Client: What surface of the target does this antibody Fv cover?

Consultant: A largely helical, arginine-rich face and its neighbouring loops, on an anaerobic benzoate catabolism transcriptional regulator from Bacteroidota.

Client: The target sequence is: MNDILYRIGRRIVQIRTERGISQQDLAARCNFEKSNMSRIEYGRTNMTLVTLLTISRALGVKLRDLVDVE

The starting design is: VH: QVQLQQSGPRLVRPSQTLSLTCAISGDSISKQLSYWSWIRQSPSRGLEWLGRTYWDGEWNNDYAVSVKSRITVNPDTSRNQFTLQLNSVTPEDTALYYCARVQEKFKGRGLEKSFYWGQGTLVTVSS VL: QSALTQPASVSGSPGQSITISCTGTSSDIGDLSPVNWYQQHPDKAPKVLLYEDSKRPSGVSSRFSGSKSGNTASLTISGLQAEDQADYHCSSRTDDKLPVFGGGTKLTVL

Modelled complex:
């Protein structure tokens, strides 16, 4: 059921690692606690669309790039 | 073909440090989306994940709460290996120890995972 | 004291279907905690049969299937064969993303 949250989280990790952005750096860019970023990246939280948009802007990608997962 | 080859002593005295090595061939320890773990197995506790190291622009570690005060997992990029150090061992640390890799890869929109295991090292903690 | 509860043993005859359960708390097994299943033959490392509740790695027979409902994950083996005799383990992740394992289930093929 919430496999989508997990797959979105792993897509975030894929994109940030491709761009050389650590979890700590992404959390800082988004003004998130590192633990909250970790929960997002493992699909342990049901984040809002606004949260996803914030992450996409911090990564320099479009919101669709984060959610285009199976 | 990725292979994980374990080495280390099979007998350790109580209060000493257990040290094991996992040598990696066929890929780099610095491969992104790769997570390098130690897992042990004993009759009394079954399978037990101990900790991991991984590279994502910096080296990261995660450790199980039960061993966090005693464990260190270190990457060694020059030798393409990672190690387990478990301090202050007792007979309850007697177990079959495995190193393992999880590699994640998106294939288009789908997330795929590949799993690799070392051959296992039986470590006995006894006086 | 495994975090996840599995039956200690199950048995079945060739050709039958059997199911092995894996039960935890809502934080250990639930909508947010993907479950893996492992097969382990004597003196060998575990082999991943299923990950993310029901996905099969390349090379794993479609006789192995998985499901999850509430706080219970299930591994089903259809068309039971002699080589299926092994130990079976489940794992998930805690709220802190740390892996936890079940106690294991010994499957005997009669």
């Amino acid at each position: 059921m919430n496999d989508i949250l997990y797959r979105i989280g792993r897509r975030i990790v894929q994109i940030r690692t491709e761009r050389g952005i650590s979890q700590q750096d992404l959390a800082a860019r988004c003004n998130f606690e590192k633990s909250n970023m970790s929960r997002i990246e493992y699909g342990r939280t049901n984040m809002t669309l606004v949260t996803l948009l914030t992450i996409s802007r911090a990564l320099g990608v479009k919101l669709r790039d984060l959610v285009d997962v199976e | 073909q990725v292979q994980l080859q374990q080495s280390g002593p099979r007998l350790v005295r109580p209060s000493q440090t257990l040290s094991l090595t996992c040598a990696i061939s066929g890929d780099s320890i610095s491969k992104q989306l790769s997570y390098w773990s130690w897992i042990r197995q004993s009759p009394s506790r079954g399978l037990e994940w101990l900790g991991r190291t991984y590279w994502d622009g910096e080296w990261n570690n995660d450790y199980a709460v039960s061993v966090k005060s005693r464990i260190t997992v270190n990457p060694d990029t020059s030798r393409n290996q990672f190690t387990l150090q478990l301090n202050s061992v007792t007979p309850e640390d007697t177990a079959l120890y495995y190193c393992a890799r999880v590699q994640e890869k998106f294939k288009g929109r789908g997330l795929e995972k590949s799993f690799y295991w070392g051959q296992g090292t039986l470590v006995t903690v006894s006086s | 004291q495994s975090a996840l509860t599995q039956p200690a043993s199950v048995s079945g005859s060739p050709g039958q279907s059997i199911t092995i359960s894996c039960t935890g708390t809502s934080s250990d097994i639930g909508d947010l905690s993907p479950v893996n299943w492992y097969q382990q033959h004597p003196d060998k490392a575990p082999k991943v049969l299923l990950y993310e509740d029901s996905k099969r790695p390349s090379g794993v027979s479609s006789r192995f299937s998985g499901s999850k409902s509430g706080n219970t994950a299930s591994l089903t083996i259809s068309g039971l064969q002699a080589e299926d005799q092994a130990d079976y383990h489940c794992s998930s992740r805690t709220d802190d993303k740390l892996p936890v394992f079940g106690g294991g289930t010994k499957l005997t093929v009669l």

Consultant: Every structure, and every gain, loss or tie, is computed rather than measured. Numbering is sequential along each chain, not by an antibody scheme. Binder residues carry VH or VL, and unprefixed residues are the target's. Each candidate is built on and compared with the reference, the best design so far.

Client: Is binding to the target enhanced by the VL D95E variant?

Consultant: No, it is predicted to be essentially unaltered. VL D95 in CDR-L3 forms a salt bridge with R44, which the longer glutamate only grazes. That particular bridge seems dispensable, and the reference stands.

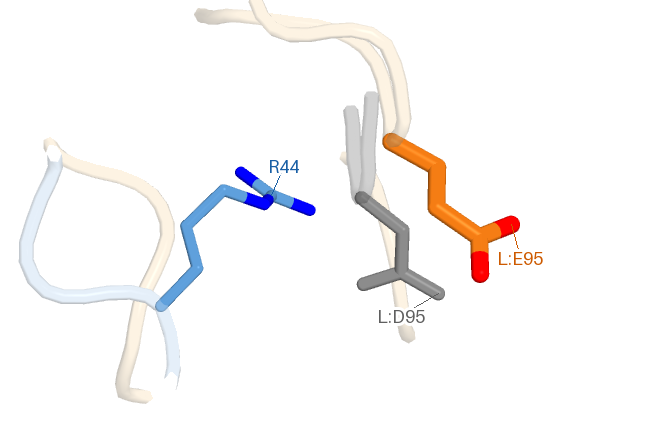
VL D95E beside target R44, with the old side chain gray, the new one orange and target residues blue. These views use one predicted model apiece and draw its polar contacts as dashes; a bond that most other predictions lack is treated as absent in the text.

Client: Does the VL R93K variant hold on to the target more tightly?

Consultant: Seemingly not; its modelled grip stays similar. The CDR-L3 arginine lies against Y6 and Y42, with backbone-mediated hydrogen bonds to Y42 and R44. Lysine merely brushes R44. New VH hydrogen bonds to Q14 and R16 may compensate, but the swap is not kept.

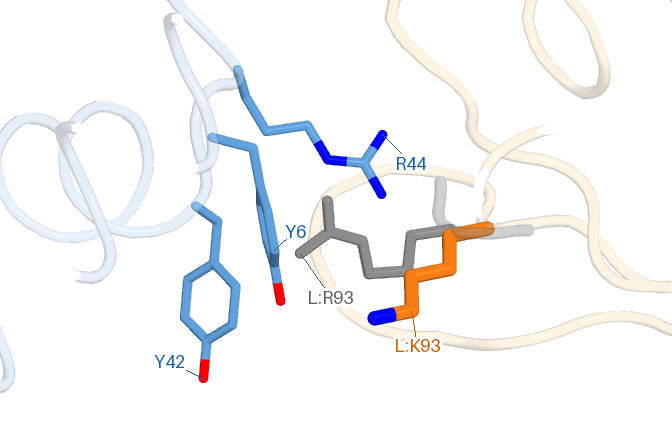
VL R93K with target Y6, Y42 and R44.

Client: With VH G108D, is binding tightened or loosened?

Consultant: Neither, in the predictions, so glycine stays. Its backbone, in CDR-H3, hydrogen-bonds to R11, whereas aspartate finds no steady partner. Simply adding an acid against a basic surface is apparently not enough.

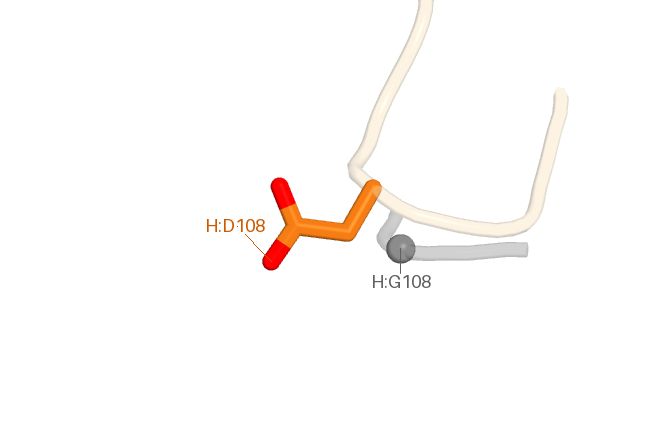
VH G108D, with no target residue close enough to be drawn.

Client: Say whether VH D56Q raises binding.

Consultant: It doesn't; it lowers predicted binding sharply and is dropped. VH D56 in CDR-H2 forms a salt bridge with R16, which neutral glutamine cannot do. That is a plausible cause, though the candidate has no reliable modelled position to inspect.

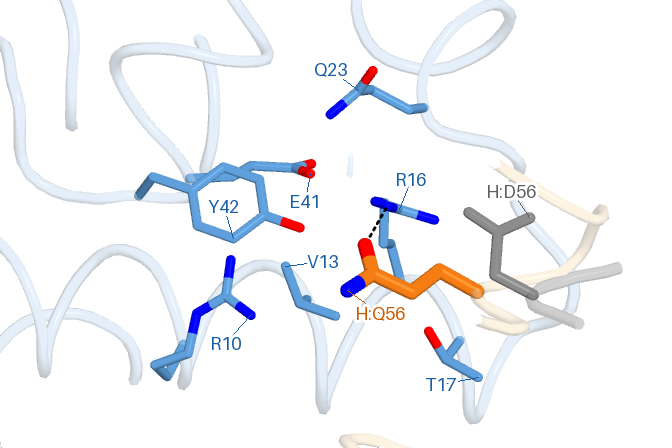
VH D56Q amid target residues including R16, T17 and Q23.

Client: Is binding enhanced by VH R109L?

Consultant: No, it is predicted to be diminished, so arginine stays. This CDR-H3 residue lies along D68, V69 and E70, forming a salt bridge with D68 and a backbone-to-backbone hydrogen bond with E70. Leucine offers that acidic tail no charge, which may matter, but its placement is uncertain.

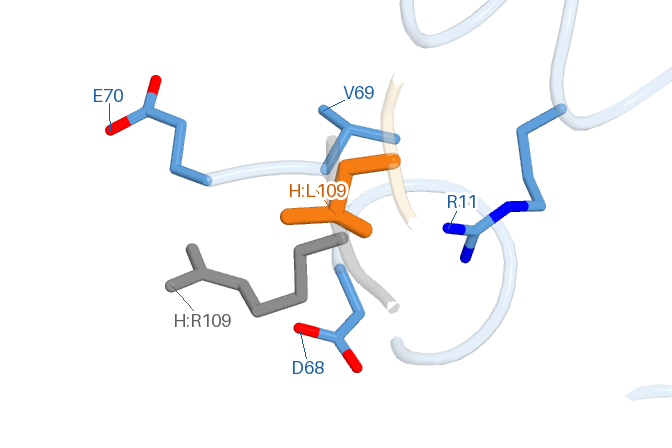
VH R109L with target R11, D68, V69 and E70.

Client: Does the VH D56T variant hold on more tightly?

Consultant: Seemingly not; its computed grip loosens, and no dependable arrangement emerges. Threonine is closer to aspartate in size than glutamine is, yet it too lacks the charge to pair with R16. Both results suggest that the charge matters, and the reference keeps it.

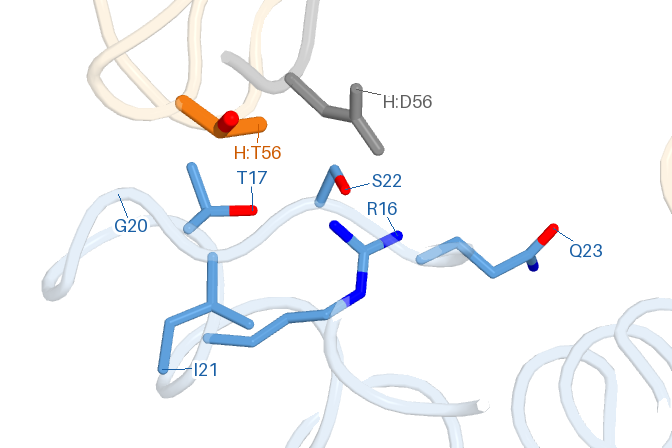
VH D56T near target R16, T17, S22 and Q23.

Client: With VH R109Y + VH L111E + VL P34W, is binding tightened or loosened?

Consultant: Greatly loosened, by the look of the prediction, so none is kept. In the reference, VH R109 holds the acidic tail, VH L111 rests against Y6 and R10, and VL P34 touches Y6. The swaps remove a positive charge, put an acid in a hydrophobic contact and add bulk. The complex cannot be modelled with confidence, and no single swap can take the blame.

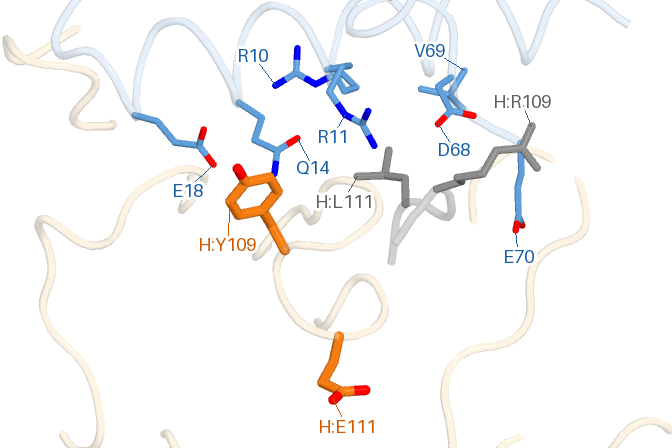
VH R109Y + VH L111E, laid onto the earlier design's pose, near target R10, R11, D68 and E70.

Client: Say whether VL K97D raises binding.

Consultant: It does, by a large predicted margin, and this becomes the reference. The CDR-L3 lysine leans on Y42; aspartate keeps that contact and adds a hydrogen bond to S38. With R39 and R44 nearby, a negative charge probably suits this patch better than a positive one. Contacts also shift elsewhere, with VH D56 gaining S22 and Q23, and VH Y35 losing its hydrogen bond to R10.

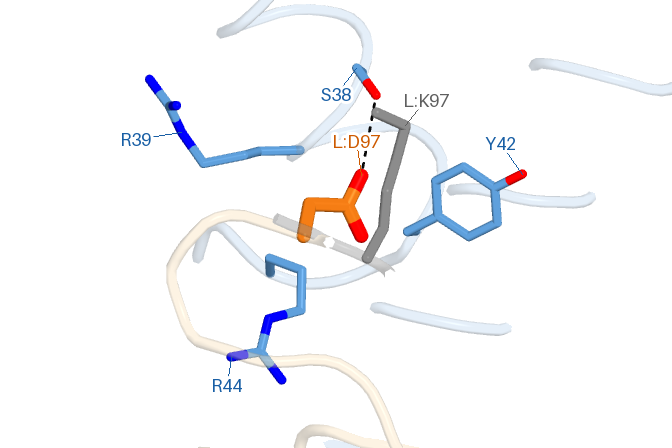
VL K97D with target S38, R39, Y42 and R44.

Client: Is binding enhanced by the VH F106W variant?

Consultant: No, it is essentially unaltered in the model. The CDR-H3 phenylalanine sits against R10, V13 and Q14, while tryptophan covers R10, R11, Q14 and V69. Either ring seems to fit, and the reference is unchanged.

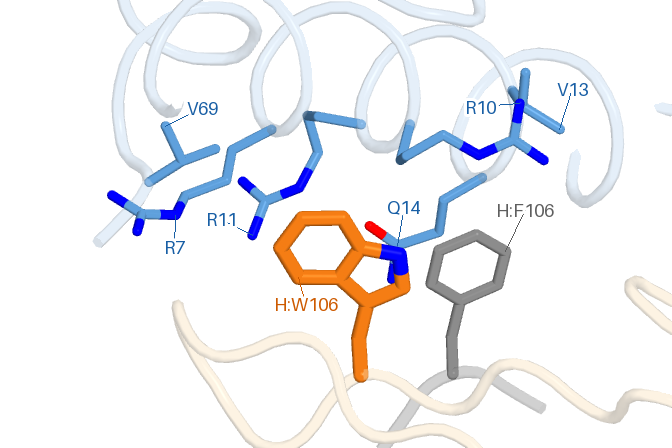
VH F106W among target R10, R11, V13, Q14 and V69.

Client: Does VL P34L give a tighter hold?

Consultant: Seemingly not; the predicted grip stays similar. Proline and leucine both give Y6 a nonpolar neighbour from CDR-L1, which may explain the tie. The reference stands.

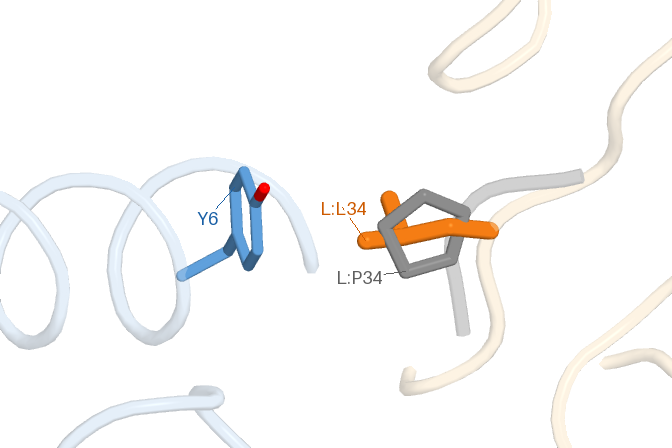
VL P34L beside target Y6.

Client: With VH Q32K, is binding tightened or loosened?

Consultant: Loosened, going by the prediction, so glutamine stays. It rests against T17 from CDR-H1, whereas lysine only skims T17 and G20. Poorer contact and extra positive charge against a basic face could both contribute.

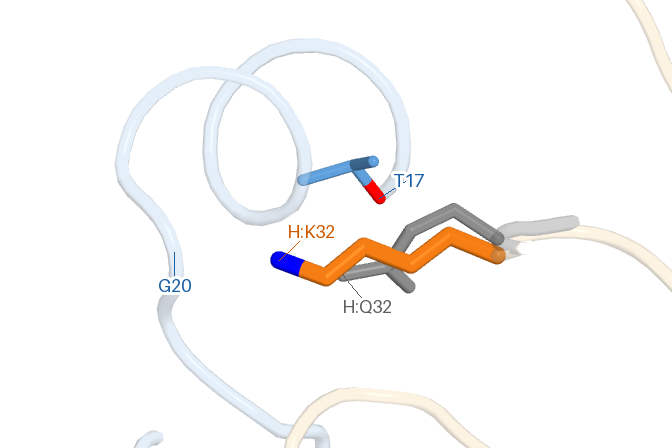
VH Q32K with target T17 and G20.

Client: Say whether VH F106E raises binding.

Consultant: It doesn't; it lowers computed binding and is discarded. Glutamate touches and hydrogen-bonds to Q14, but gives up the ring's contacts with R10 and V13 and comes close to the similarly charged E18. Since tryptophan is tolerated, the site appears to prefer a broad aromatic surface.

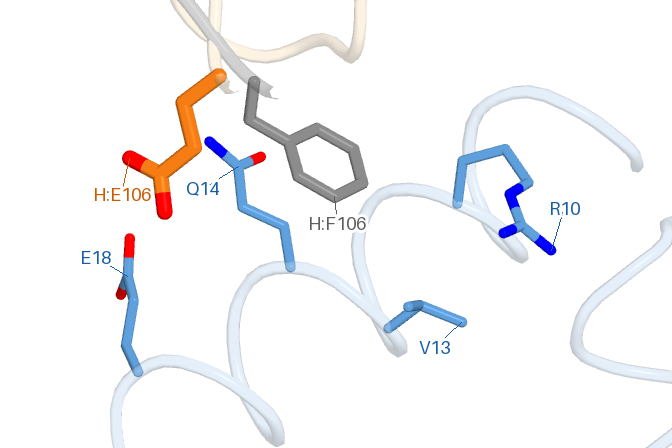
VH F106E with target R10, V13, Q14 and E18.

Client: Is binding enhanced by VH K105I + VH F106W + VL P34L?

Consultant: Yes, it is predicted to be enhanced, and all three enter the reference. VH W106 again covers R10, R11, Q14 and V69, VL L34 keeps the Y6 contact, and VH Y35 regains R10. Neither lysine nor isoleucine at VH 105 touches the target steadily, and the other swaps each tie alone. The contacts don't reveal whether the gain comes from VH K105I or from the combination.

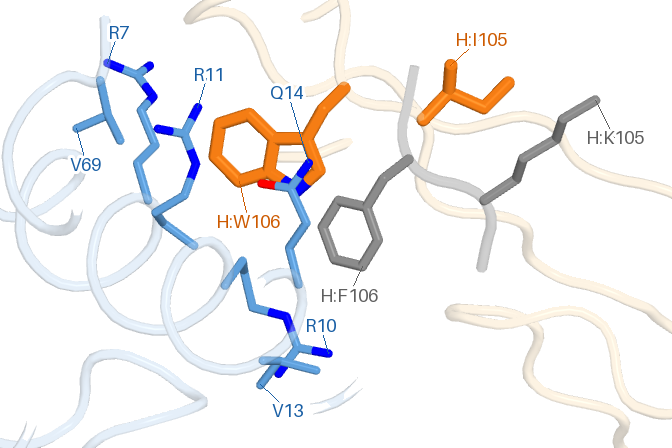
VH K105I + VH F106W near target R10, R11, Q14 and V69.

Client: Does VH Y35N + VH R109N + VL D95S hold on more tightly?

Consultant: Seemingly not; its modelled grip loosens, and the set is dropped. VH N35 loses the tyrosine's hydrogen bond to R10. VH N109 still follows the tail and hydrogen-bonds to it, but lacks the reference's salt bridges with D68 and E70. VL S95, like the aspartate in this reference, scarcely reaches R44. The VH losses are plausible causes, though neither is isolated.

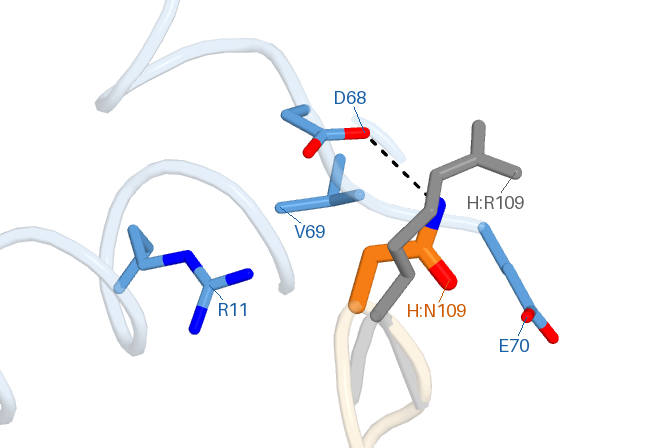
VH R109N with target R11, D68, V69 and E70.

Client: With VL S33E, is binding tightened or loosened?

Consultant: Tightened, by the look of the model, and the swap is kept. In the reference, this CDR-L1 serine has no steady contact. Glutamate reaches M1 and forms a salt bridge with R44, so its length and charge probably both help, even though VL R93 loses a backbone hydrogen bond to R44.

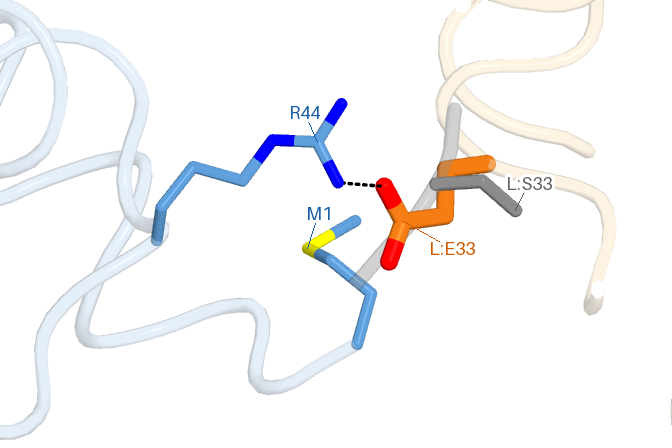
VL S33E with target M1 and R44.

Client: Which design is best overall?

Consultant: The one carrying VH K105I + VH F106W + VL S33E + VL P34L + VL K97D. It is predicted to bind far better than the start, with a confidently modelled interface. Its sequence is: VH: QVQLQQSGPRLVRPSQTLSLTCAISGDSISKQLSYWSWIRQSPSRGLEWLGRTYWDGEWNNDYAVSVKSRITVNPDTSRNQFTLQLNSVTPEDTALYYCARVQEIWKGRGLEKSFYWGQGTLVTVSS VL: QSALTQPASVSGSPGQSITISCTGTSSDIGDLELVNWYQQHPDKAPKVLLYEDSKRPSGVSSRFSGSKSGNTASLTISGLQAEDQADYHCSSRTDDDLPVFGGGTKLTVL

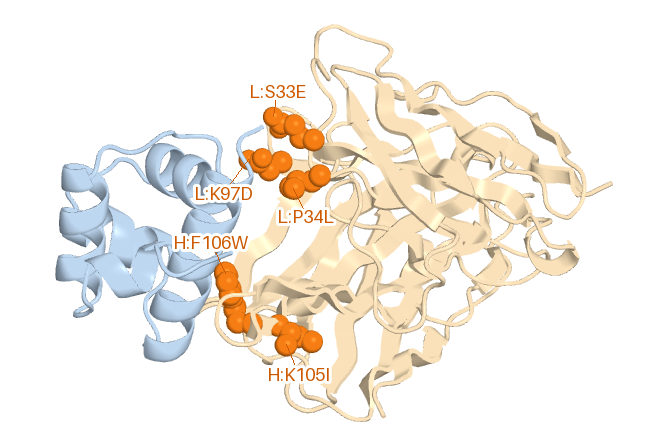
The whole final complex, target pale blue and binder pale orange, with side chains that differ from the start as orange spheres.

Client: So what does this target want from a binder?

Consultant: The predictions favor acids placed to reach its arginines: VH D56 at R16, VH E104 at R10, and VL E33 and VL D97, which both pair with R44 in the final model. The acidic tail calls for the opposite charge, supplied by VH R109. They also favor an aromatic ring at VH 106 and a nonpolar residue at VL 34 against Y6, with tryptophan and leucine faring best alongside VH I105.

Keep VH Q32 against T17. Retaining VH Y35 and VH L111 at R10 is prudent too, though they are only changed in combinations. Avoid neutralizing VH 56 or VH 109, placing lysine at VH 32 or VL 97, or putting an acid at VH 106, near E18.